# A Minibinder Against a Thioredoxin Family Protein

The most distinctive residue of this site is a cysteine, the first in the Cys-Gly-Val-Cys motif that marks the thioredoxin family. The target is a thioredoxin family protein from a Tissierellia bacterium. Beside the cysteine lie an aspartate, a loop with an exposed phenylalanine, and a helix offering leucine, alanine and glutamate.

Target sequence: MTYYYGNDCGVCAASRPRVQALADEYQVPMVLKFIEDNLAEAAQLLIFTVPAIVLRRGDKELHRQVRLIDFHQLELVLAKETA

Starting minibinder sequence: SFNLMLVGVTNEDYTAAFLIKEKGDKLVLKLFFKDDDGEKTETKTLPKDASLEEIIEKMKEMLSKMVDDPEEREEVAEKLEDQLIEVFELMESN

In silico complex, binder last:
Amino acid sequence: MTYYYGNDCGVCAASRPRVQALADEYQVPMVLKFIEDNLAEAAQLLIFTVPAIVLRRGDKELHRQVRLIDFHQLELVLAKETA
Amino acid sequence: SFNLMLVGVTNEDYTAAFLIKEKGDKLVLKLFFKDDDGEKTETKTLPKDASLEEIIEKMKEMLSKMVDDPEEREEVAEKLEDQLIEVFELMESN
Repeated sequence: MTYYYGNDCGVCAASRPRVQALADEYQVPMVLKFIEDNLAEAAQLLIFTVPAIVLRRGDKELHRQVRLIDFHQLELVLAKETA
Repeated sequence: SFNLMLVGVTNEDYTAAFLIKEKGDKLVLKLFFKDDDGEKTETKTLPKDASLEEIIEKMKEMLSKMVDDPEEREEVAEKLEDQLIEVFELMESN
């Protein structure tokens, strides 16, 4: 699971600990990416703001959330994809 | 208002990205362009109250220094402009 963030992003700072806890609970690796160091990847994925979460299995995208994180939905997806 | 906006275009020939972020009383504009020859990044600033038209005009000025081929430069500018208008509307509706 990749978590994209930016500088001076209060929503990023507030949501990151809960996202990390969910990833840990379901044993999904979490990778943190600074958006300004990953502009090519962000363009390819059409990520338009931060925070953004992209969940993948190999090259297949399973789920994404952008801007506002729904932790309930995120947990449901993690539970489904790791069952 | 917004914290950060990002638009981009990717095809077999190039990748371009345009980022706008608020920092203090300024907008920081960052343009990324990558092709077979390499990648370039340019950073400029505008006043925080800059209009969308002023942002697009600055973006096109930045592209003129980064993309040598006139046809490719115009294509990138048009696609980034179209996306920027769409994202700007999305961010205003929320």

That cysteine is Cys9, its neighbor is Asp8, and the loop phenylalanine is Phe48. Structures and rankings alike in this document were computed, not measured in a laboratory.

In the starting model, the binder's strand 1 ran along the target's Phe48 loop, with Leu4 and Leu6 making backbone hydrogen bonds to Thr49 and Phe48. Strands 2 and 3 covered the target helix around Glu36, Leu39 and Ala40. The binder's helix 2 closed the far side, near Phe48 and Arg67. Each round below tested replacements on the parent, the best design so far.

## Helix 2 beside Phe48 and Arg67

The first round made M91W. Met91, on the binder's helix 2, had rested against the target's Phe48 and Arg67. The variant ranked lower, so the starting design remained the parent. Trp91 was modelled against Thr49 and Arg67, without the Phe48 contact. The bulky ring probably suited the space beside Phe48 less well.

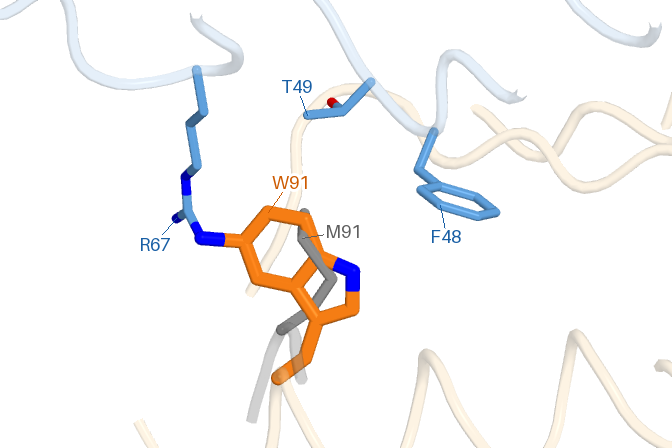
Close-up of M91W, with the old side chain in gray, the new one in orange and the target's Phe48, Thr49 and Arg67 in blue. These views use one predicted model apiece and draw its polar contacts as dashes; only those that persist from model to model count as bonds in the text.

The next round combined L4N/L19M/N94T. Leu4 had lain against the target's Val50, Leu19 had covered Leu39, and Asn94, at the binder's C-terminus, had only grazed Arg67. The triple variant ranked far lower and was dropped. The model settled on no reliable placement, so there were no new contacts to interpret. Putting polar asparagine where Leu4 had met Val50 may have contributed, but the three effects cannot be separated.

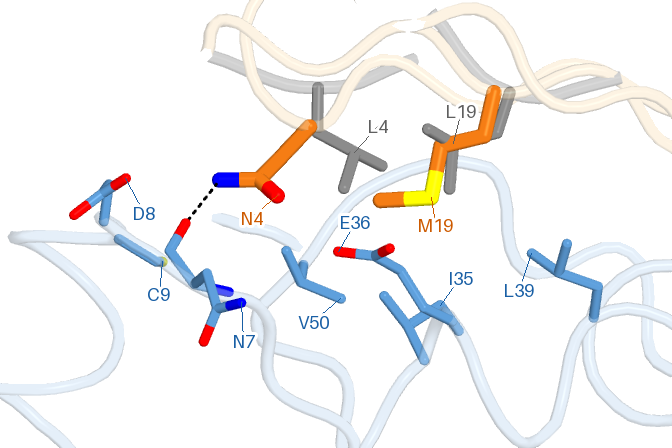
Close-up of L4N and L19M, with the target's Asn7, Asp8, Cys9, Ile35, Glu36, Leu39 and Val50.

M91L then returned to the helix 2 position where methionine touched Phe48 and Arg67. It ranked level with the parent and was not carried forward. Leu91 kept both contacts, as might be expected from a side chain of similar size and greasiness.

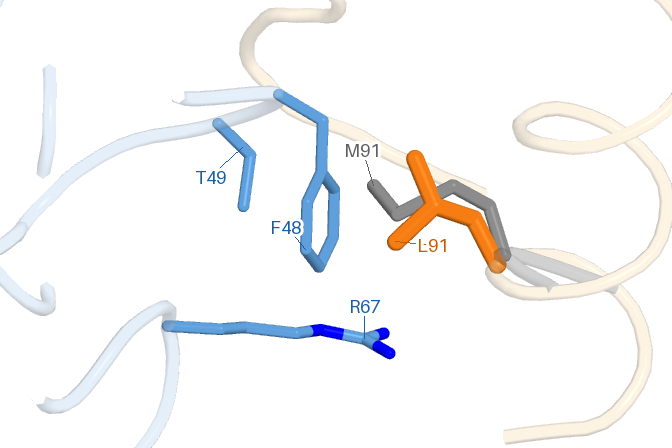
Close-up of M91L beside the target's Phe48, Thr49 and Arg67.

## Strands 1 and 2 across the helix and loop

Another round joined A17F/K21N/V87M. On strand 2, Ala17 had sat against the target's Leu39, and Lys21 had formed a salt bridge with Glu36; on helix 2, Val87 had met Phe48. The combination ranked far lower, and the parent stood. No dependable pose emerged. Phenylalanine is much larger than alanine, and asparagine lacks lysine's charge, so either change could have hurt; the round does not say which did.

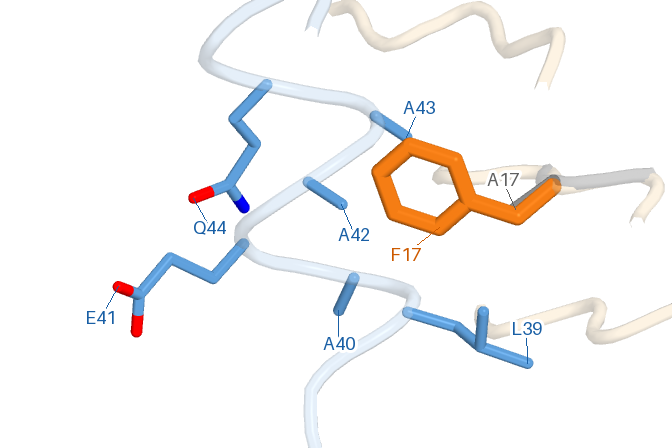
Close-up of A17F, laid onto the earlier design's pose, with the target's Leu39, Ala40, Glu41, Ala42, Ala43 and Gln44.

M5F/T10V/K21E followed. Met5 had brushed Phe48, Thr10 had rested on Gln44, and Lys21 still held its salt bridge with the target's Glu36. This variant ranked far lower and was set aside, with its binding position unresolved. K21E placed a negative charge where a positive one had faced Glu36, a likely source of repulsion, though its share of the drop is unknown.

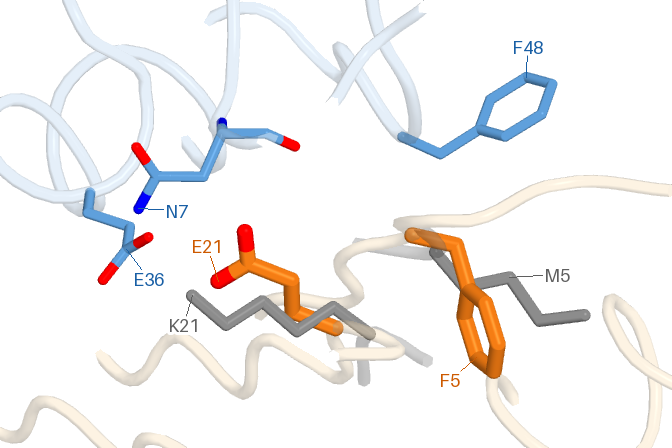
Close-up of K21E and M5F, with the target's Asn7, Glu36 and Phe48.

Strand 1 and helix 2 were changed together in L6V/V9Q/V87I. Leu6 had covered the target's Ala42 and Phe48, Val9 had skimmed Ala43, and Val87 had touched Phe48. The variant ranked far lower, leaving the parent in place. Val6 kept Phe48 and its backbone hydrogen bond but met Leu39 instead of Ala42. Gln9 still only skimmed Ala43, Ile87 had no steady contact, and Met91 lost both of its partners. Leu4 gained Ile35. The shorter Val6 may have filled the site less fully, but the replacements were not tested apart.

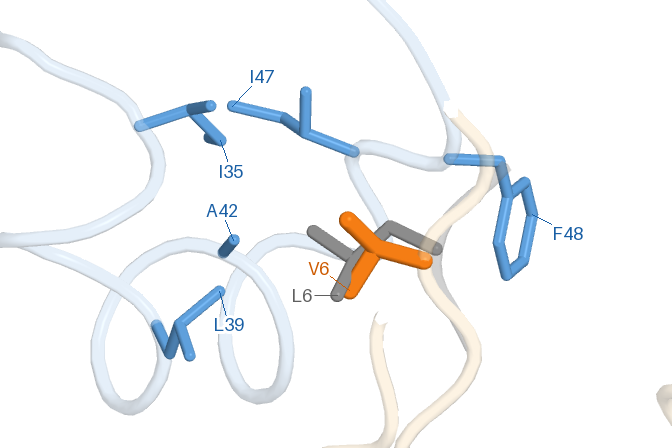
Close-up of L6V, with the target's Ile35, Leu39, Ala42, Ile47 and Phe48.

L6I/L19I/L90W again involved Leu6, with its contacts to Ala42 and Phe48, along with Leu19 on Leu39 and Leu90 at the margin of Arg67. The result ranked lower and was not kept. Ile6 touched Ile35 and Phe48, Ile19 held Leu39, and Trp90 reached Thr49 and Arg67. Meanwhile Ala17 lost Leu39 and Met91 lost Phe48. The large Trp90 may have disturbed its neighbors, but no single replacement can be blamed.

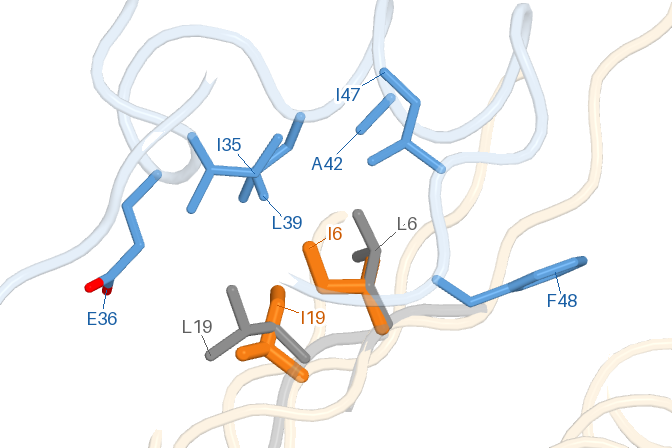
Close-up of L6I and L19I, with the target's Ile35, Glu36, Leu39, Ala42, Ile47 and Phe48.

## The C-terminus and the middle of strand 2

N94S changed the binder's last residue, where asparagine had hardly touched the target's Arg67. It ranked level with the parent and was not adopted. Ser94 gained a modelled hydrogen bond with Arg67. One polar contact at the edge of the interface probably adds little.

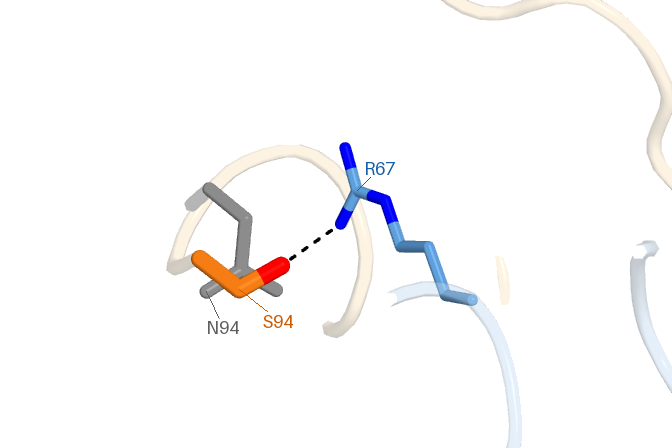
Close-up of N94S beside the target's Arg67.

T15S changed a strand 2 threonine that had rested on the target's Ala40. The variant ranked far lower, and the parent was retained. Ser15 only grazed Ala40; Phe32 lost Leu39 and Met91 lost Arg67, while Leu6 picked up Leu39. Serine lacks threonine's methyl group, which probably weakened the contact with Ala40, although so small a change does not fully explain so large a drop.

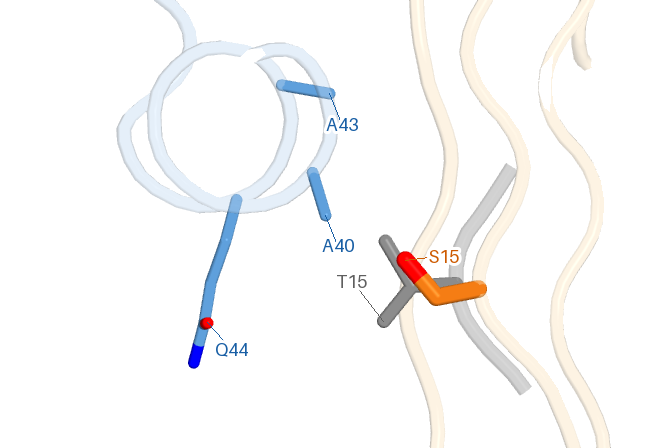
Close-up of T15S, with the target's Ala40, Ala43 and Gln44.

## Strand 1 near Cys9 and Asp8

L4Y was tested alone. Leu4 had touched the target's Val50, and its backbone had bonded to Thr49. The variant ranked higher and became the new parent. Tyr4 kept both contacts and also lay against Gly6, Asp8, Cys9 and Ile35, while its side chain hydrogen-bonded to the backbone of Asn7 and Asp8. Lys21 gained a salt bridge with Asp8, and Lys23 packed there too; Leu6 exchanged Ala42 for Thr49, and Met91 lost Phe48. An aromatic ring with a polar hydroxyl probably suits this mixed surface better than leucine does.

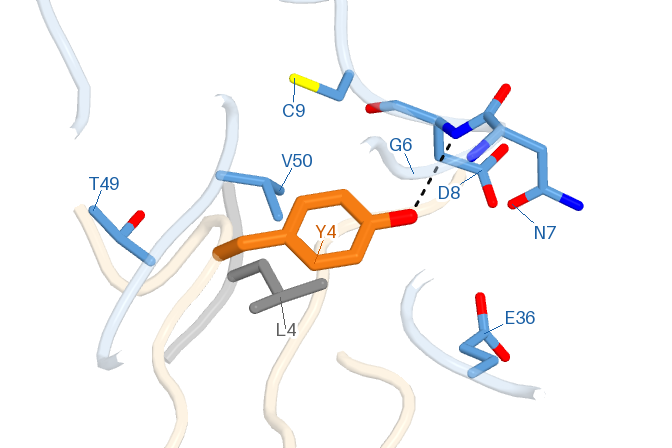
Close-up of L4Y, with the target's Gly6, Asn7, Asp8, Cys9, Glu36, Thr49 and Val50.

K30M addressed strand 3, where Lys30 had formed a salt bridge with the target's Glu36 and rested on Leu39. It ranked level with the Tyr4 parent, which was kept. Met30 still lay against Glu36, though without the salt bridge, and Lys21 lost its packing there. The lysine's charge was perhaps of little value, with Lys21 also able to pair with Glu36.

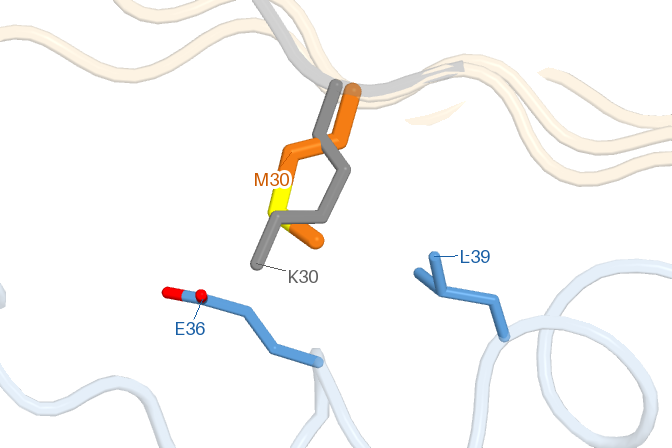
Close-up of K30M beside the target's Glu36 and Leu39.

N3R altered the residue before Tyr4, an asparagine whose side chain had hydrogen-bonded to the backbone of the target's Asp8. The variant ranked lower and was discarded. Arg3 found no steady partner, and Tyr4 lost its contacts with Asp8 and Cys9. Charge alone would have favored arginine near an aspartate, so its greater size was probably the difficulty.

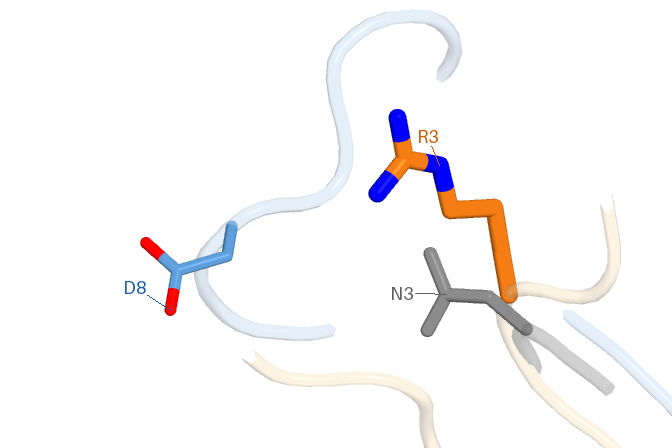
Close-up of N3R beside the target's Asp8.

A17V/T41K/L90I came next. Ala17 had covered the target's Leu39, Thr41 had touched nothing steadily, and Leu90 had by now come to rest on Phe48. The variant ranked far lower, so the parent was unchanged. Val17 kept Leu39 and Lys41 remained without a partner, but Ile90 merely brushed Phe48. Tyr4 also lost its contacts with Asp8, and Leu6 lost Thr49, while Leu19 gained Glu36. The contacts record these losses without showing which replacement caused them.

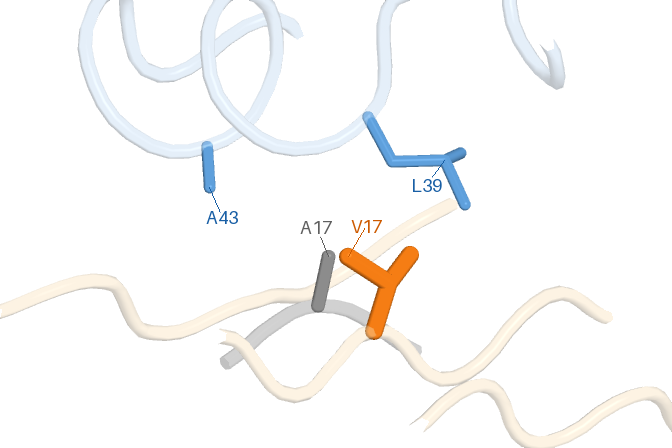
Close-up of A17V beside the target's Leu39 and Ala43.

Y4K replaced the tyrosine that had touched the target's Gly6, Asp8, Cys9, Ile35 and Val50. It ranked far lower, and Tyr4 stayed in the parent. The model found no trustworthy pose. Lysine's positive charge might have been expected to suit Asp8, but it has no aromatic ring to cover the neighboring surface, a likely reason for the loss.

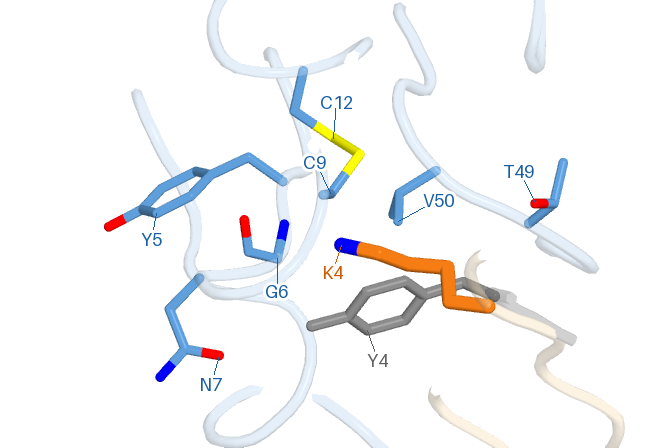
Close-up of Y4K, laid onto the earlier design's pose, with the target's Tyr5, Gly6, Asn7, Cys9, Cys12, Thr49 and Val50.

## Strand 3, helix 2 and the upper end of strand 2

K30I/E81K/M91L changed three positions together. Lys30 had paired with the target's Glu36 and touched Leu39, Glu81 had made no steady contact, and Met91 had only grazed Thr49 and Arg67. The variant ranked higher, and all three replacements entered the new parent. Ile30 lay against Glu36, Lys81 still touched nothing steadily, and Leu91 rested on Phe48 and Arg67. Ser1 gained a backbone hydrogen bond to Arg67, Leu6 regained Ala42 but lost Thr49, Leu19 reached Ile35, and Lys21 lost its packing on Glu36. Better greasy contact by Leu91 may have helped, but the gain belongs to the set.

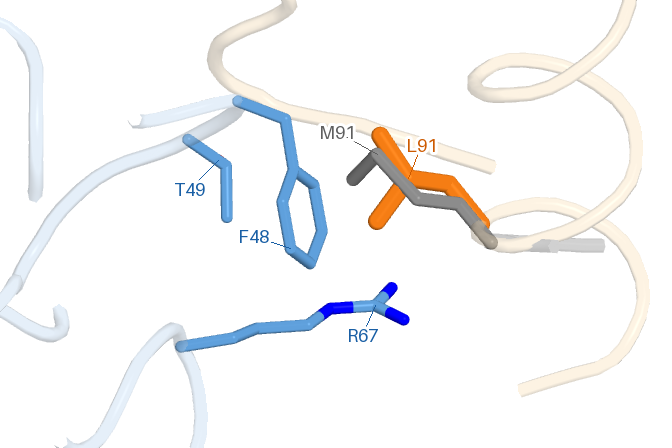
Close-up of M91L, with the target's Phe48, Thr49 and Arg67.

E22R reversed a charge on strand 2, where Glu22 had barely met the target's Asp8. It ranked level with the parent and was not adopted. Arg22 was equally marginal. Asn3 lost its hydrogen bond to Asp8 and Leu6 lost Ala42, so the contacts alone do not explain the unchanged rank.

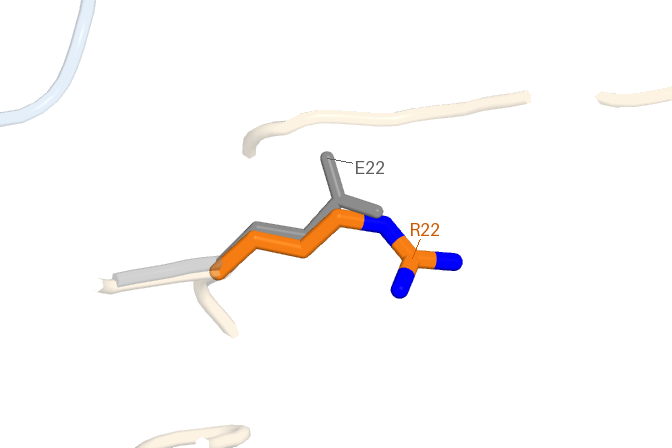
Close-up of E22R, with no target residue near enough to be drawn.

## Strands 1 and 2 against the helix, and helix 2

T10V/A17V/T41K brought together Thr10 on the target's Gln44, Ala17 on Leu39, and Thr41, which had no steady contact. The variant ranked far lower and was rejected. Val10 only skimmed Ala40, Ala43 and Gln44, while Val17 held Leu39 and Lys41 stayed free. Tyr4 shifted toward Asn7 and Glu36, losing Asp8, and Ser1 lost Arg67. Valine's lack of a polar group beside Gln44 may have mattered, but the cause remains shared.

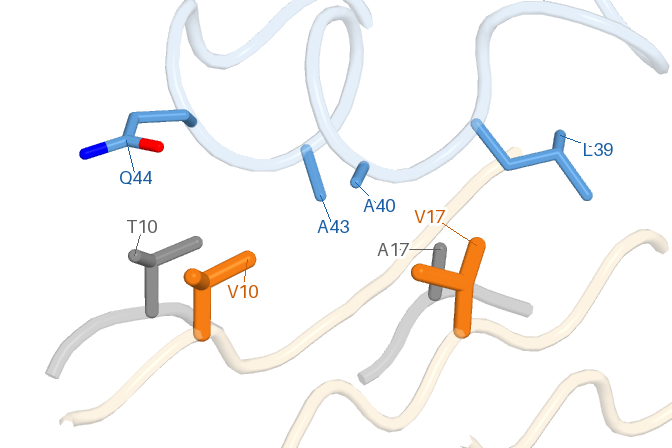
Close-up of T10V and A17V, with the target's Leu39, Ala40, Ala43 and Gln44.

L91V shortened the helix 2 side chain that had rested on the target's Phe48 and Arg67. It ranked lower, and Leu91 was retained. Val91 had no steady contact and Val87 lost Phe48, although Phe2 gained Thr49 and Arg67, and Leu19 exchanged Ile35 for Glu36. Valine was probably too small to maintain the contact.

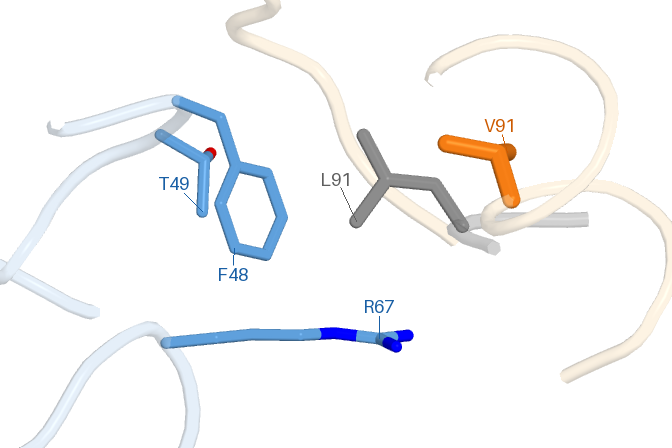
Close-up of L91V beside the target's Phe48, Thr49 and Arg67.

L19M tested strand 2, where Leu19 had covered the target's Ile35 and Leu39. The variant ranked lower and left the parent unchanged. Met19 kept Leu39 but met Glu36 in place of Ile35, and Leu6 lost Ala42. Trading a greasy neighbor for a charged one plausibly explains the decline.

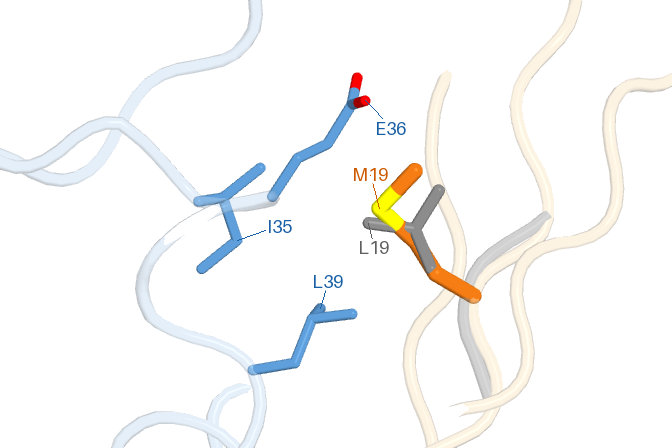
Close-up of L19M, with the target's Ile35, Glu36 and Leu39.

## The final design and what this target wants

The best design overall was the parent carrying L4Y/K30I/E81K/M91L. It ranked far higher than the starting design, and its interface was predicted with confidence.

Final minibinder sequence: SFNYMLVGVTNEDYTAAFLIKEKGDKLVLILFFKDDDGEKTETKTLPKDASLEEIIEKMKEMLSKMVDDPEEREEVAEKLKDQLIEVFELLESN

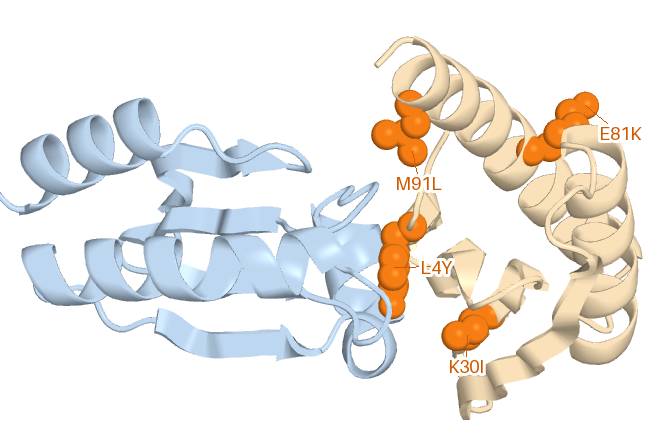
The whole final complex, with the target in pale blue, the binder in pale orange and the side chains that differ from the start as orange spheres.

The predictions favor a tyrosine at binder position 4, where an aromatic ring and a polar group can serve the surface around Asp8, Cys9 and Val50. Leucine ranked lower there and lysine far lower; asparagine failed too, but only in company. Next to it, position 3 favors a compact polar asparagine over arginine.

Against the target's helix, the predictions favor threonine at position 15 and leucine at 19, where methionine alone ranked lower. Keeping Thr10, the small Ala17 and the positive Lys21, which faces Asp8 and Glu36, is the cautious choice: their replacements accompanied large drops, but never alone. The same doubt covers Leu6, Val87 and Leu90, which meet Phe48. Position 30 appears not to need its charge, since methionine ranked level and isoleucine belonged to a successful set.

Beside Phe48 and Arg67, position 91 favors a medium-sized greasy side chain. Leucine or methionine served, while tryptophan and valine ranked lower. Positions 22 and 94, at the margins, tolerated the single changes tried. The main things to avoid, as far as these predictions show, are losing the aromatic ring near Cys9, trimming Thr15, and crowding or emptying the space beside Phe48.